The binder in this story covers a largely helical patch on YbaQ, a putative HTH-type transcriptional regulator from Enterobacterales. The patch is rich in hydrophobic side chains, including phenylalanines, leucines and a methionine, with several acidic residues and an arginine alongside them.

Target sequence: METITAEPTTVGEMLNEEFLKPLNITQQQLAEAMKVSRKVIGQIVNNTRRLTVGEASQLAALFELDDDFWINVQAAHDRWEARKIISSQHFRPINILLNI

The binder is a 126-residue nanobody, and it starts as: QVQLVESGGGLVQAGGSLRLSCAASGRTKSIFVTGWYRQAPGKQRELVAAIAYAGRTNYGDFVKGRFTISRGNAKNTVYLQMNSLSVEDTAVYYCAAQRYYNGVINYDDEDAYDYWGQGTQVTVSS

This is the structural model for those sequences.
Amino acid sequence: METITAEPTTVGEMLNEEFLKPLNITQQQLAEAMKVSRKVIGQIVNNTRRLTVGEASQLAALFELDDDFWINVQAAHDRWEARKIISSQHFRPINILLNI
Amino acid sequence: QVQLVESGGGLVQAGGSLRLSCAASGRTKSIFVTGWYRQAPGKQRELVAAIAYAGRTNYGDFVKGRFTISRGNAKNTVYLQMNSLSVEDTAVYYCAAQRYYNGVINYDDEDAYDYWGQGTQVTVSS
Repeated sequence: METITAEPTTVGEMLNEEFLKPLNITQQQLAEAMKVSRKVIGQIVNNTRRLTVGEASQLAALFELDDDFWINVQAAHDRWEARKIISSQHFRPINILLNI
Repeated sequence: QVQLVESGGGLVQAGGSLRLSCAASGRTKSIFVTGWYRQAPGKQRELVAAIAYAGRTNYGDFVKGRFTISRGNAKNTVYLQMNSLSVEDTAVYYCAAQRYYNGVINYDDEDAYDYWGQGTQVTVSS
């Protein structure tokens, strides 16, 4: 059984701590660049909103990174959550459900 | 693939300075952290400095403000300015880079670095 690894960096943590703060970019400035409200940026930073594919693509383009950078950040955290859910719950395979 | 090429090493007298350069080529947009490691004969390889894409830096404890990592304007070149050198700084210096795809940022975890240069020798004479 694999041990649950440490929680990966969230999208919000990555965006705020590794991009906005070091570059002195405000949430308002990012919102204007993405053509979204500041509330949307706040939700992303606070991890209460998942990135859409469009938003992830905009962020990659704005920061000149590979087009899948932000998709991968979100997926890494999702994989960690999935491992936690499966390890803490008992799910029965579907073939059991197909007994007459 | 990413290739890393170091330059700027050499012989220098104690108290002197050197500037190392690391040039990256290939799929450089995949690189999130670039760092410098060093290894003296018979010792373990250790972090000197690392710089993240947007400029966040981390230094080994032994640096004590003597070295500065920076990124060039083109973002595919990283520099290590080494000042106040002593004989204890004699080592092979390696440039290394991490891709971000695993969700964990660890500047000083040697195993997190996917790409490594060939190394450049720095020798400090007394």

Numbering runs sequentially along each chain, without an antibody scheme. At the outset, the binder's Phe32 in CDR1, Tyr53 in CDR2, and Tyr100 and Ile105 in CDR3 lie against the hydrophobic surface, while its Arg56 and Tyr107 engage target Glu18. Every structure and outcome here is computed, not measured in an experiment. All mutations are in the binder, and each mutant is built on and compared with the best design so far, the current lead.

## Mutant 1: Ala54→Gly

Ala54 in CDR2 rests against target Pro22 and Leu23. What happens without its methyl group?

Result: Predicted affinity is about the same, and the starting design remains the current lead. Glycine only grazes that surface, while binder Lys75 gains a salt bridge to target Glu64.

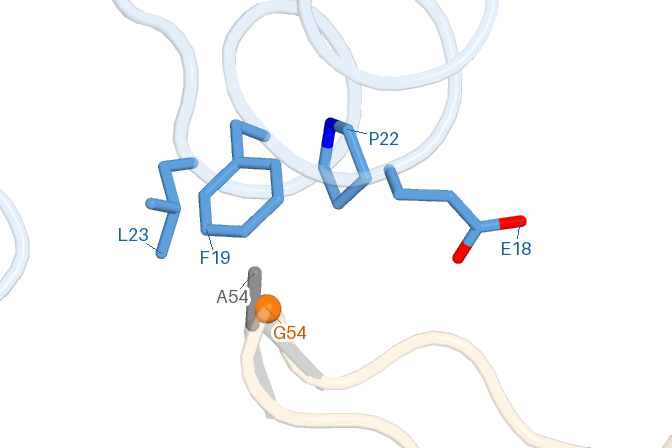
Ala54→Gly, with the old side chain in gray, the new residue in orange, and target Glu18, Phe19, Pro22 and Leu23 in blue. Only one of the repeated predictions is pictured each time, with dashes for its possible hydrogen bonds; only those that persist from model to model count as bonds in the text.

## Mutant 2: Val104→Ile

Val104 in CDR3 just reaches target Pro8 and Thr9. Does an extra carbon matter?

Result: The model sees little difference, so valine stays. Isoleucine settles against target Pro8, but to no evident benefit.

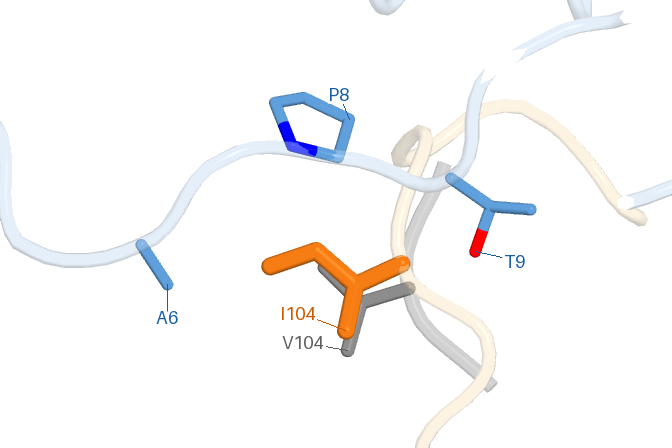
Val104→Ile beside target Ala6, Pro8 and Thr9.

## Mutant 3: Tyr53→Lys and Ala54→Gly

Tyr53 lies against target Phe19, Phe63 and Leu65 and hydrogen-bonds to the Phe63 backbone, while Ala54 meets target Pro22 and Leu23. What does changing both do?

Result: The modelled interface improves, and this becomes the current lead. Lys53 keeps contact with target Phe19 and Leu65 and hydrogen-bonds to the backbone of target Glu64. Its hydrocarbon stem and positive tip plausibly suit a greasy site with acidic neighbours. Glycine alone made no difference, which points to lysine, although the two may cooperate.

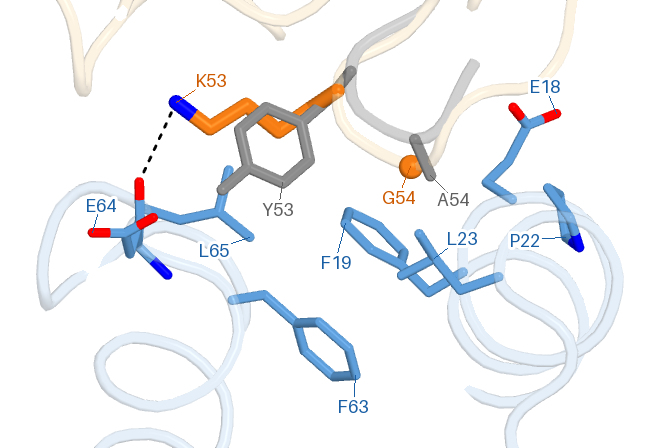
Tyr53→Lys and Ala54→Gly among target residues including Phe19, Leu23, Phe63, Glu64 and Leu65.

## Mutant 4: Asn102→Asp

Asn102 in CDR3 brushes target Ala76 and Arg79. How does a negative charge fare here?

Result: Predicted affinity holds steady, and the mutation is not kept. Aspartate forms a salt bridge with target Arg79, but the cost of taking water away from the charges may offset it.

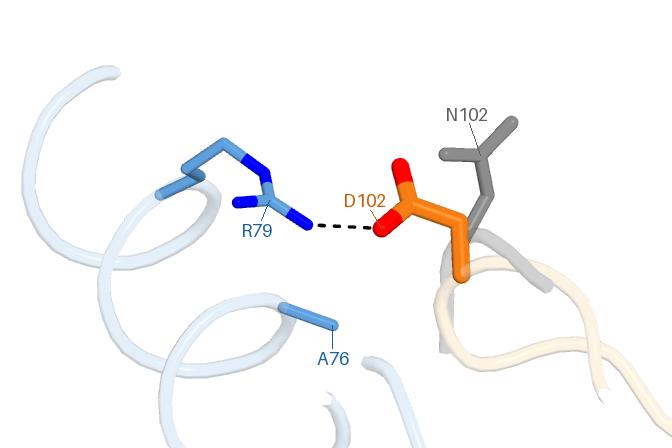
Asn102→Asp near target Ala76 and Arg79.

## Mutant 5: Asn102→Val

What if the same asparagine, loosely touching target Ala76 and Arg79, turns hydrophobic?

Result: By the model, binding is about as likely as before, so asparagine stays. Valine only skims target Ala76, suggesting that little depends on this side chain.

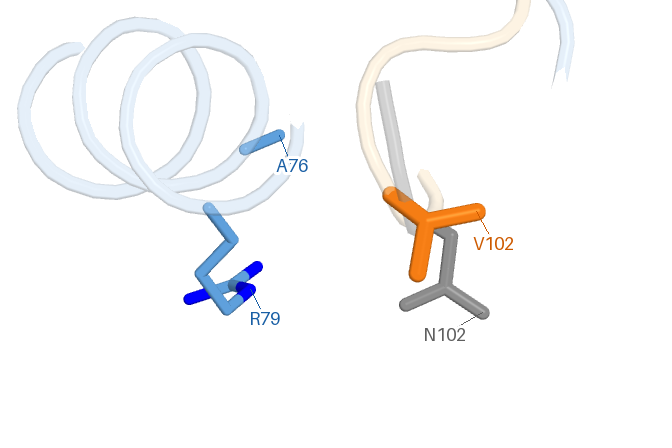
Asn102→Val near target Ala76 and Arg79.

## Mutant 6: Ser30→Asn

Ser30 in CDR1 makes glancing contact with target Asp66. What does a larger polar residue do?

Result: Predicted affinity decreases, and serine is retained. Asparagine touches target Asp66 just as lightly, so the contacts do not explain the loss.

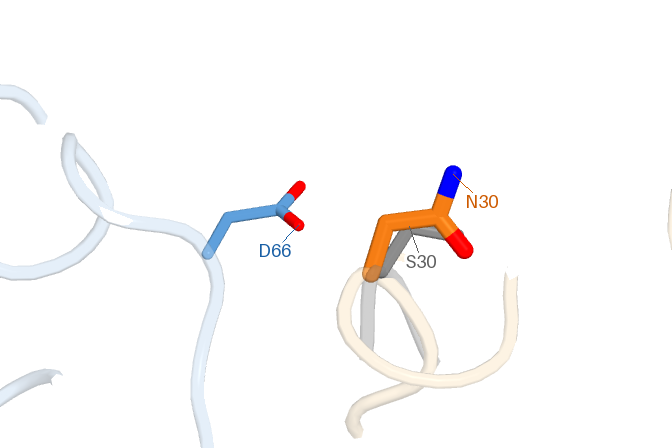
Ser30→Asn next to target Asp66.

## Mutant 7: Gly54→Tyr and Tyr100→Phe

Gly54 sits lightly against target Glu18, Phe19, Pro22 and Leu23, and Tyr100 covers target Met14, Phe69 and Val73. What comes of adding a ring at one site and removing a hydroxyl at the other?

Result: The modelled interface deteriorates sharply, and neither mutation is kept. The model can no longer place the binder with confidence. Crowding at position 54 is a plausible cause, but this pair cannot separate the two effects.

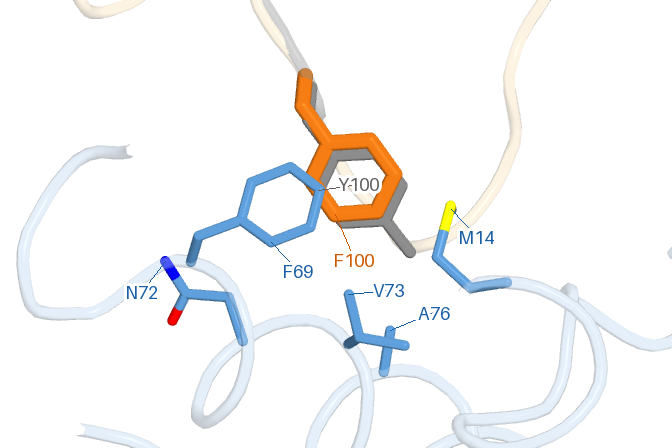
Tyr100→Phe with target Met14, Phe69, Asn72, Val73 and Ala76.

## Mutant 8: Lys29→Arg

Lys29 in CDR1 leans on target Leu65. Does the kind of positive side chain matter?

Result: Predicted affinity is essentially unchanged, and lysine stays. Arginine lies along target Glu64 and Leu65 and hydrogen-bonds to the latter's backbone. Either long, basic residue seems to serve.

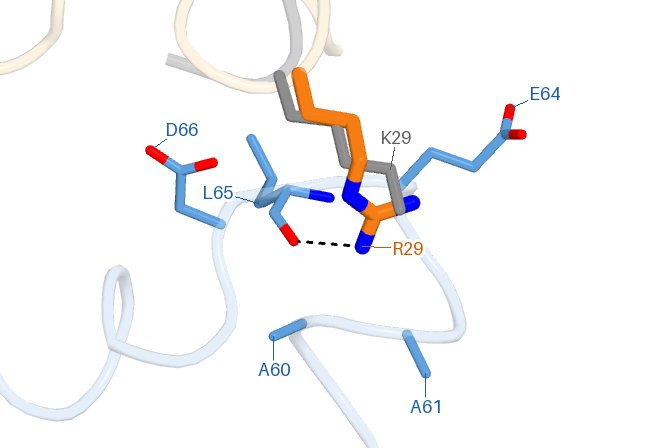
Lys29→Arg beside target Glu64, Leu65 and Asp66.

## Mutant 9: Lys29→Ser

And if that lysine on target Leu65 gives way to a short, neutral residue?

Result: This mutant is less likely to bind, by the model, and is set aside. Serine hydrogen-bonds to target Asp66 but gives up the packing on target Leu65. The new bond probably cannot replace the lost reach and charge.

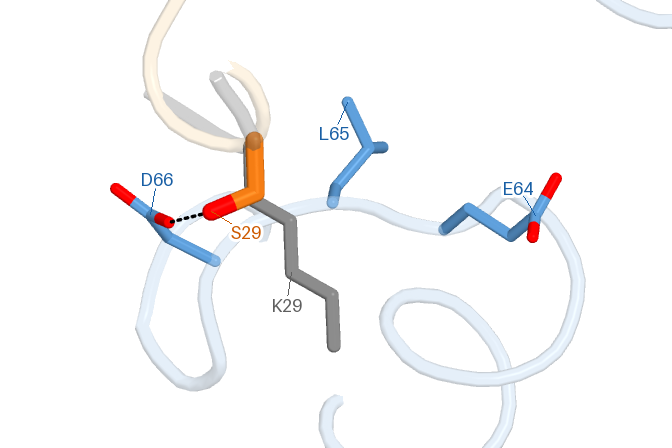
Lys29→Ser beside target Glu64, Leu65 and Asp66.

## Mutant 10: Gly54→Leu

Gly54 has only faint contact with target Glu18, Phe19, Pro22 and Leu23. How does leucine fare against this mostly hydrophobic group?

Result: Predicted affinity decreases steeply, so glycine stays. No reliable binding arrangement emerges. As with tyrosine, the likely problem is too little room for a bulky side chain.

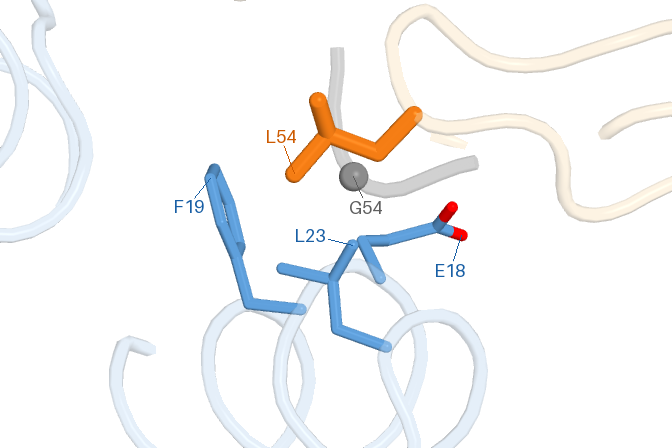
Gly54→Leu with target Glu18, Phe19 and Leu23.

## Mutant 11: Val33→Ile

Val33 in CDR1 has no consistent contact with the target. Does enlarging it change anything?

Result: Predicted affinity increases, and Ile33 joins the current lead. Isoleucine makes no lasting target contact either, so the contacts offer no explanation. It might help position the neighbouring binder Phe32, but that is conjecture.

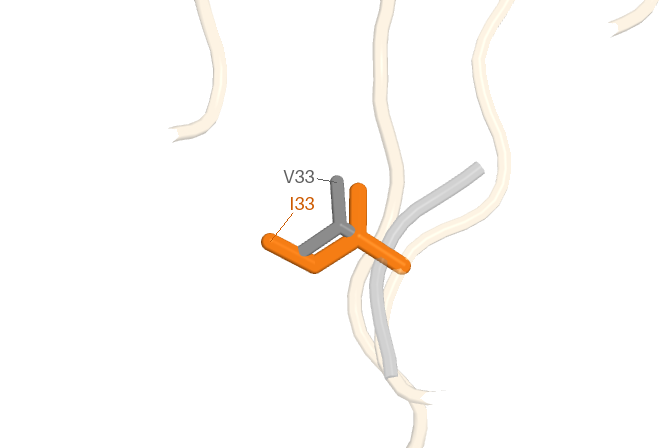
Val33→Ile, with no target residue close enough to be drawn.

## Mutant 12: Lys53→Tyr

Lys53 lies across target Phe19 and Leu65 and bonds to the backbone of target Glu64. What happens when the original tyrosine returns?

Result: The model finds binding far less likely, and lysine stays. Tyrosine recovers its packing and backbone hydrogen bond with target Phe63, and binder Phe32 gains contact with target Glu18. Even so, this single change shows a clear preference for lysine in this setting, perhaps because its charge complements the acidic surroundings.

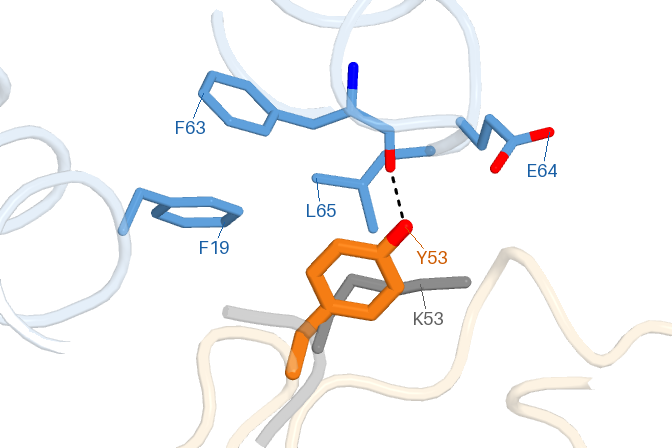
Lys53→Tyr among target Phe19, Phe63, Glu64 and Leu65.

## Mutant 13: Tyr100→Leu

The ring of Tyr100 in CDR3 presses on target Met14, Phe69 and Val73. How does a smaller, branched side chain compare?

Result: The modelled interface improves, making this the current lead. Leucine holds on to target Met14 and Phe69 but not Val73, and binder Phe32 picks up target Glu18. A more compact residue may let the neighbouring loops seat better.

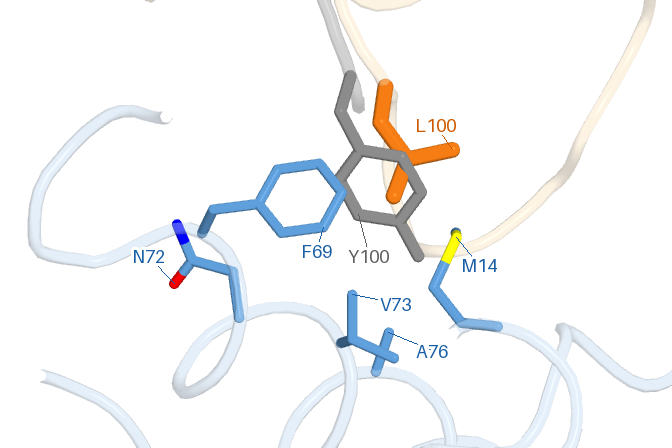
Tyr100→Leu with target Met14, Phe69, Asn72, Val73 and Ala76.

## Mutant 14: Phe32→Ile

Phe32 spans target Met14, Glu18, Phe19 and Phe69. What does trading a ring for a branched chain do here?

Result: There is a large decrease in predicted affinity, and phenylalanine is retained. Isoleucine reaches only target Phe69, and binder Leu100 loses target Met14. The broad ring appears to fill the centre of the patch in a way isoleucine cannot.

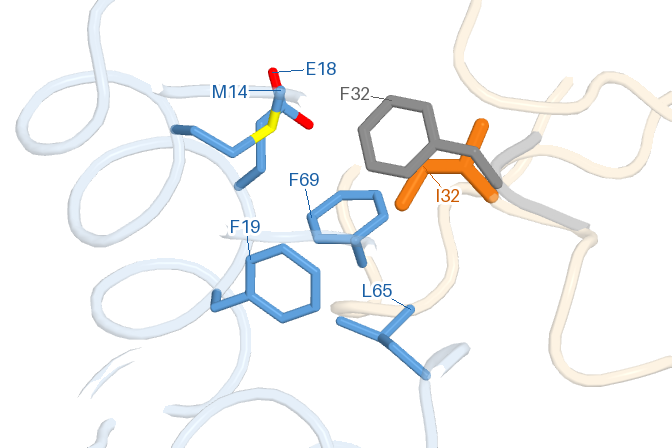
Phe32→Ile among target Met14, Glu18, Phe19, Leu65 and Phe69.

## Mutant 15: Lys29→Leu

In the current lead, Lys29 rests on target Leu65 and shares a backbone-to-backbone hydrogen bond with target Asp66. How does a purely hydrophobic residue do?

Result: The modelled interface deteriorates badly, so lysine stays. Leucine hardly engages target Glu64, Leu65 or Asp66. Farther away, binder Asn102 loses a hydrogen bond to target Arg79, while binder Gly103 gains one to target Thr9. Together with arginine and serine, this suggests that the acidic loop favours a long, positive partner.

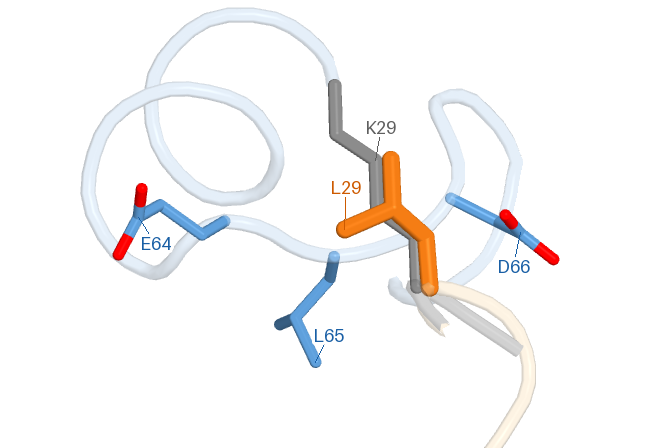
Lys29→Leu beside target Glu64, Leu65 and Asp66.

## Mutant 16: Leu100→Phe

Leu100 nestles against target Met14 and Phe69. What about a ring without tyrosine's hydroxyl?

Result: Predicted affinity decreases, and leucine keeps its place. Phenylalanine adds contact with target Val73, but binder Asn102 loses its bond to target Arg79. Both aromatics trail leucine, so ring size or shape is a likelier problem than the hydroxyl.

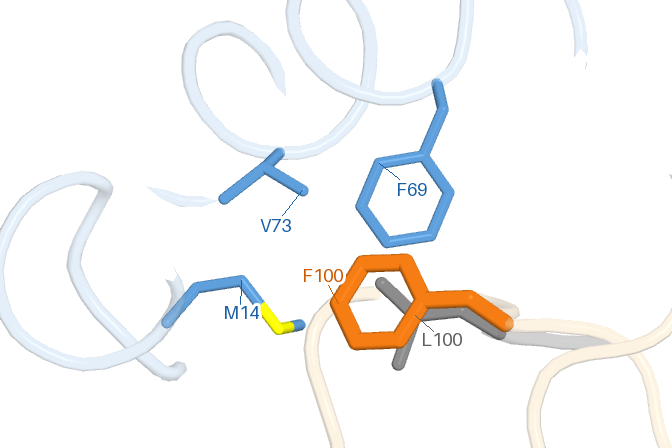
Leu100→Phe with target Met14, Phe69 and Val73.

## Mutant 17: Asn102→Asp and Tyr107→Phe

In CDR3, Asn102 now hydrogen-bonds to target Arg79, and Tyr107 to target Glu18. What if the first gains a charge and the second loses its hydroxyl?

Result: The modelled interface is about as good as before, and the current lead stands. Asp102 forms a salt bridge with target Arg79, Phe107 has no stable target contact, and binder Arg56 shifts its packing from target Pro22 to Glu18. Binder Lys29 also meets target Glu64. The hydroxyl may be dispensable, or these gains may mask its loss.

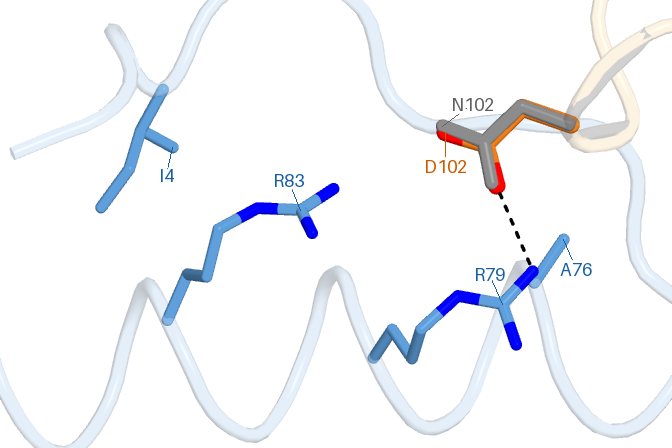
Asn102→Asp with target Ile4, Ala76, Arg79 and Arg83.

## Mutant 18: Gly54→Ala and Tyr107→Phe

Gly54 grazes target Glu18, Phe19, Pro22 and Leu23, while Tyr107 bonds to target Glu18. What follows from restoring the methyl group and removing the hydroxyl together?

Result: By the model, this mutant is much less likely to bind, and it is dropped. Ala54 presses on target Phe19 and Leu23, and Phe107 again lacks a steady partner. Binder Arg56 loses target Pro22, and binder Asn102 its bond to target Arg79. Each mutation was tolerated in another setting, so neither can take the blame alone. Space at position 54 may be tighter in this lead.

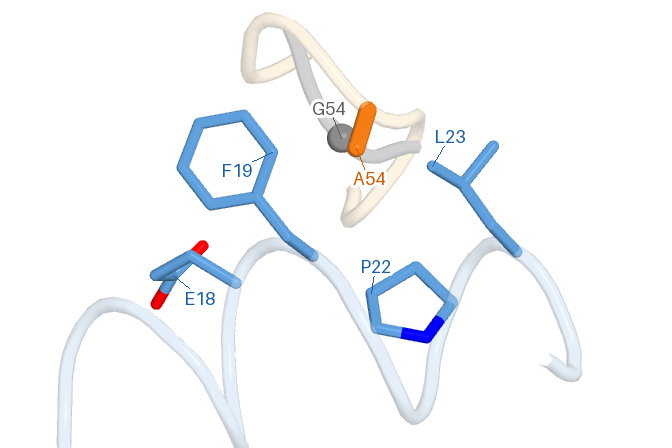
Gly54→Ala with target Glu18, Phe19, Pro22 and Leu23.

## What this target wants

The best design overall is mutant 13, carrying Val33→Ile, Tyr53→Lys, Ala54→Gly and Tyr100→Leu. By the model it is far more likely to bind than the starting design, though confidence in its interface is only moderate.

Final sequence: QVQLVESGGGLVQAGGSLRLSCAASGRTKSIFITGWYRQAPGKQRELVAAIAKGGRTNYGDFVKGRFTISRGNAKNTVYLQMNSLSVEDTAVYYCAAQRLYNGVINYDDEDAYDYWGQGTQVTVSS

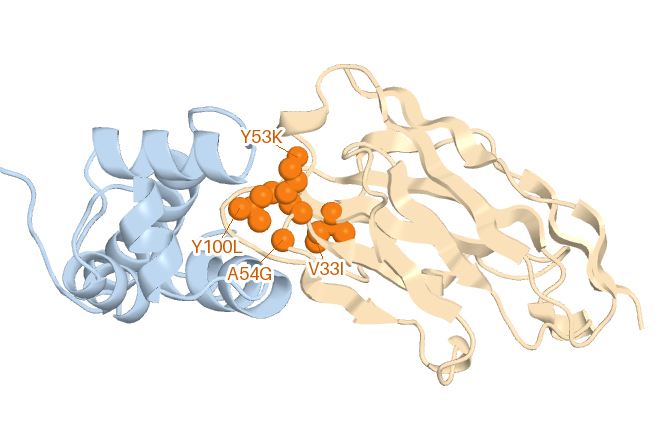
The final complex, with the target in pale blue, the binder in pale orange and the side chains that differ from the start as orange spheres.

The predictions favour a carefully sized hydrophobic centre over target Met14, Phe19 and Phe69. That means a broad phenylalanine at binder position 32 and a compact leucine at 100, with binder Ile105 alongside. At the target loop from Glu64 to Asp66, they favour long, positive side chains on the binder: lysine at 53, and lysine or arginine at 29. Glycine is the safest choice at binder position 54, and isoleucine at 33 helps without steady target contact.

In the final model, binder Arg27 pairs with target Asp66, binder Arg56 and Tyr107 engage target Glu18, and binder Gly103 bonds to the backbone of target Thr9, though none of these is tested alone. Binder positions 102 and 104 tolerate the substitutions tried but gain nothing from them.

The predictions argue against bulk at binder position 54, aromatics at 100, tyrosine at 53, isoleucine at 32, asparagine at 30, and shorter, uncharged residues at 29. On this surface, shape and charge appear to guide predicted affinity better than simply adding contacts.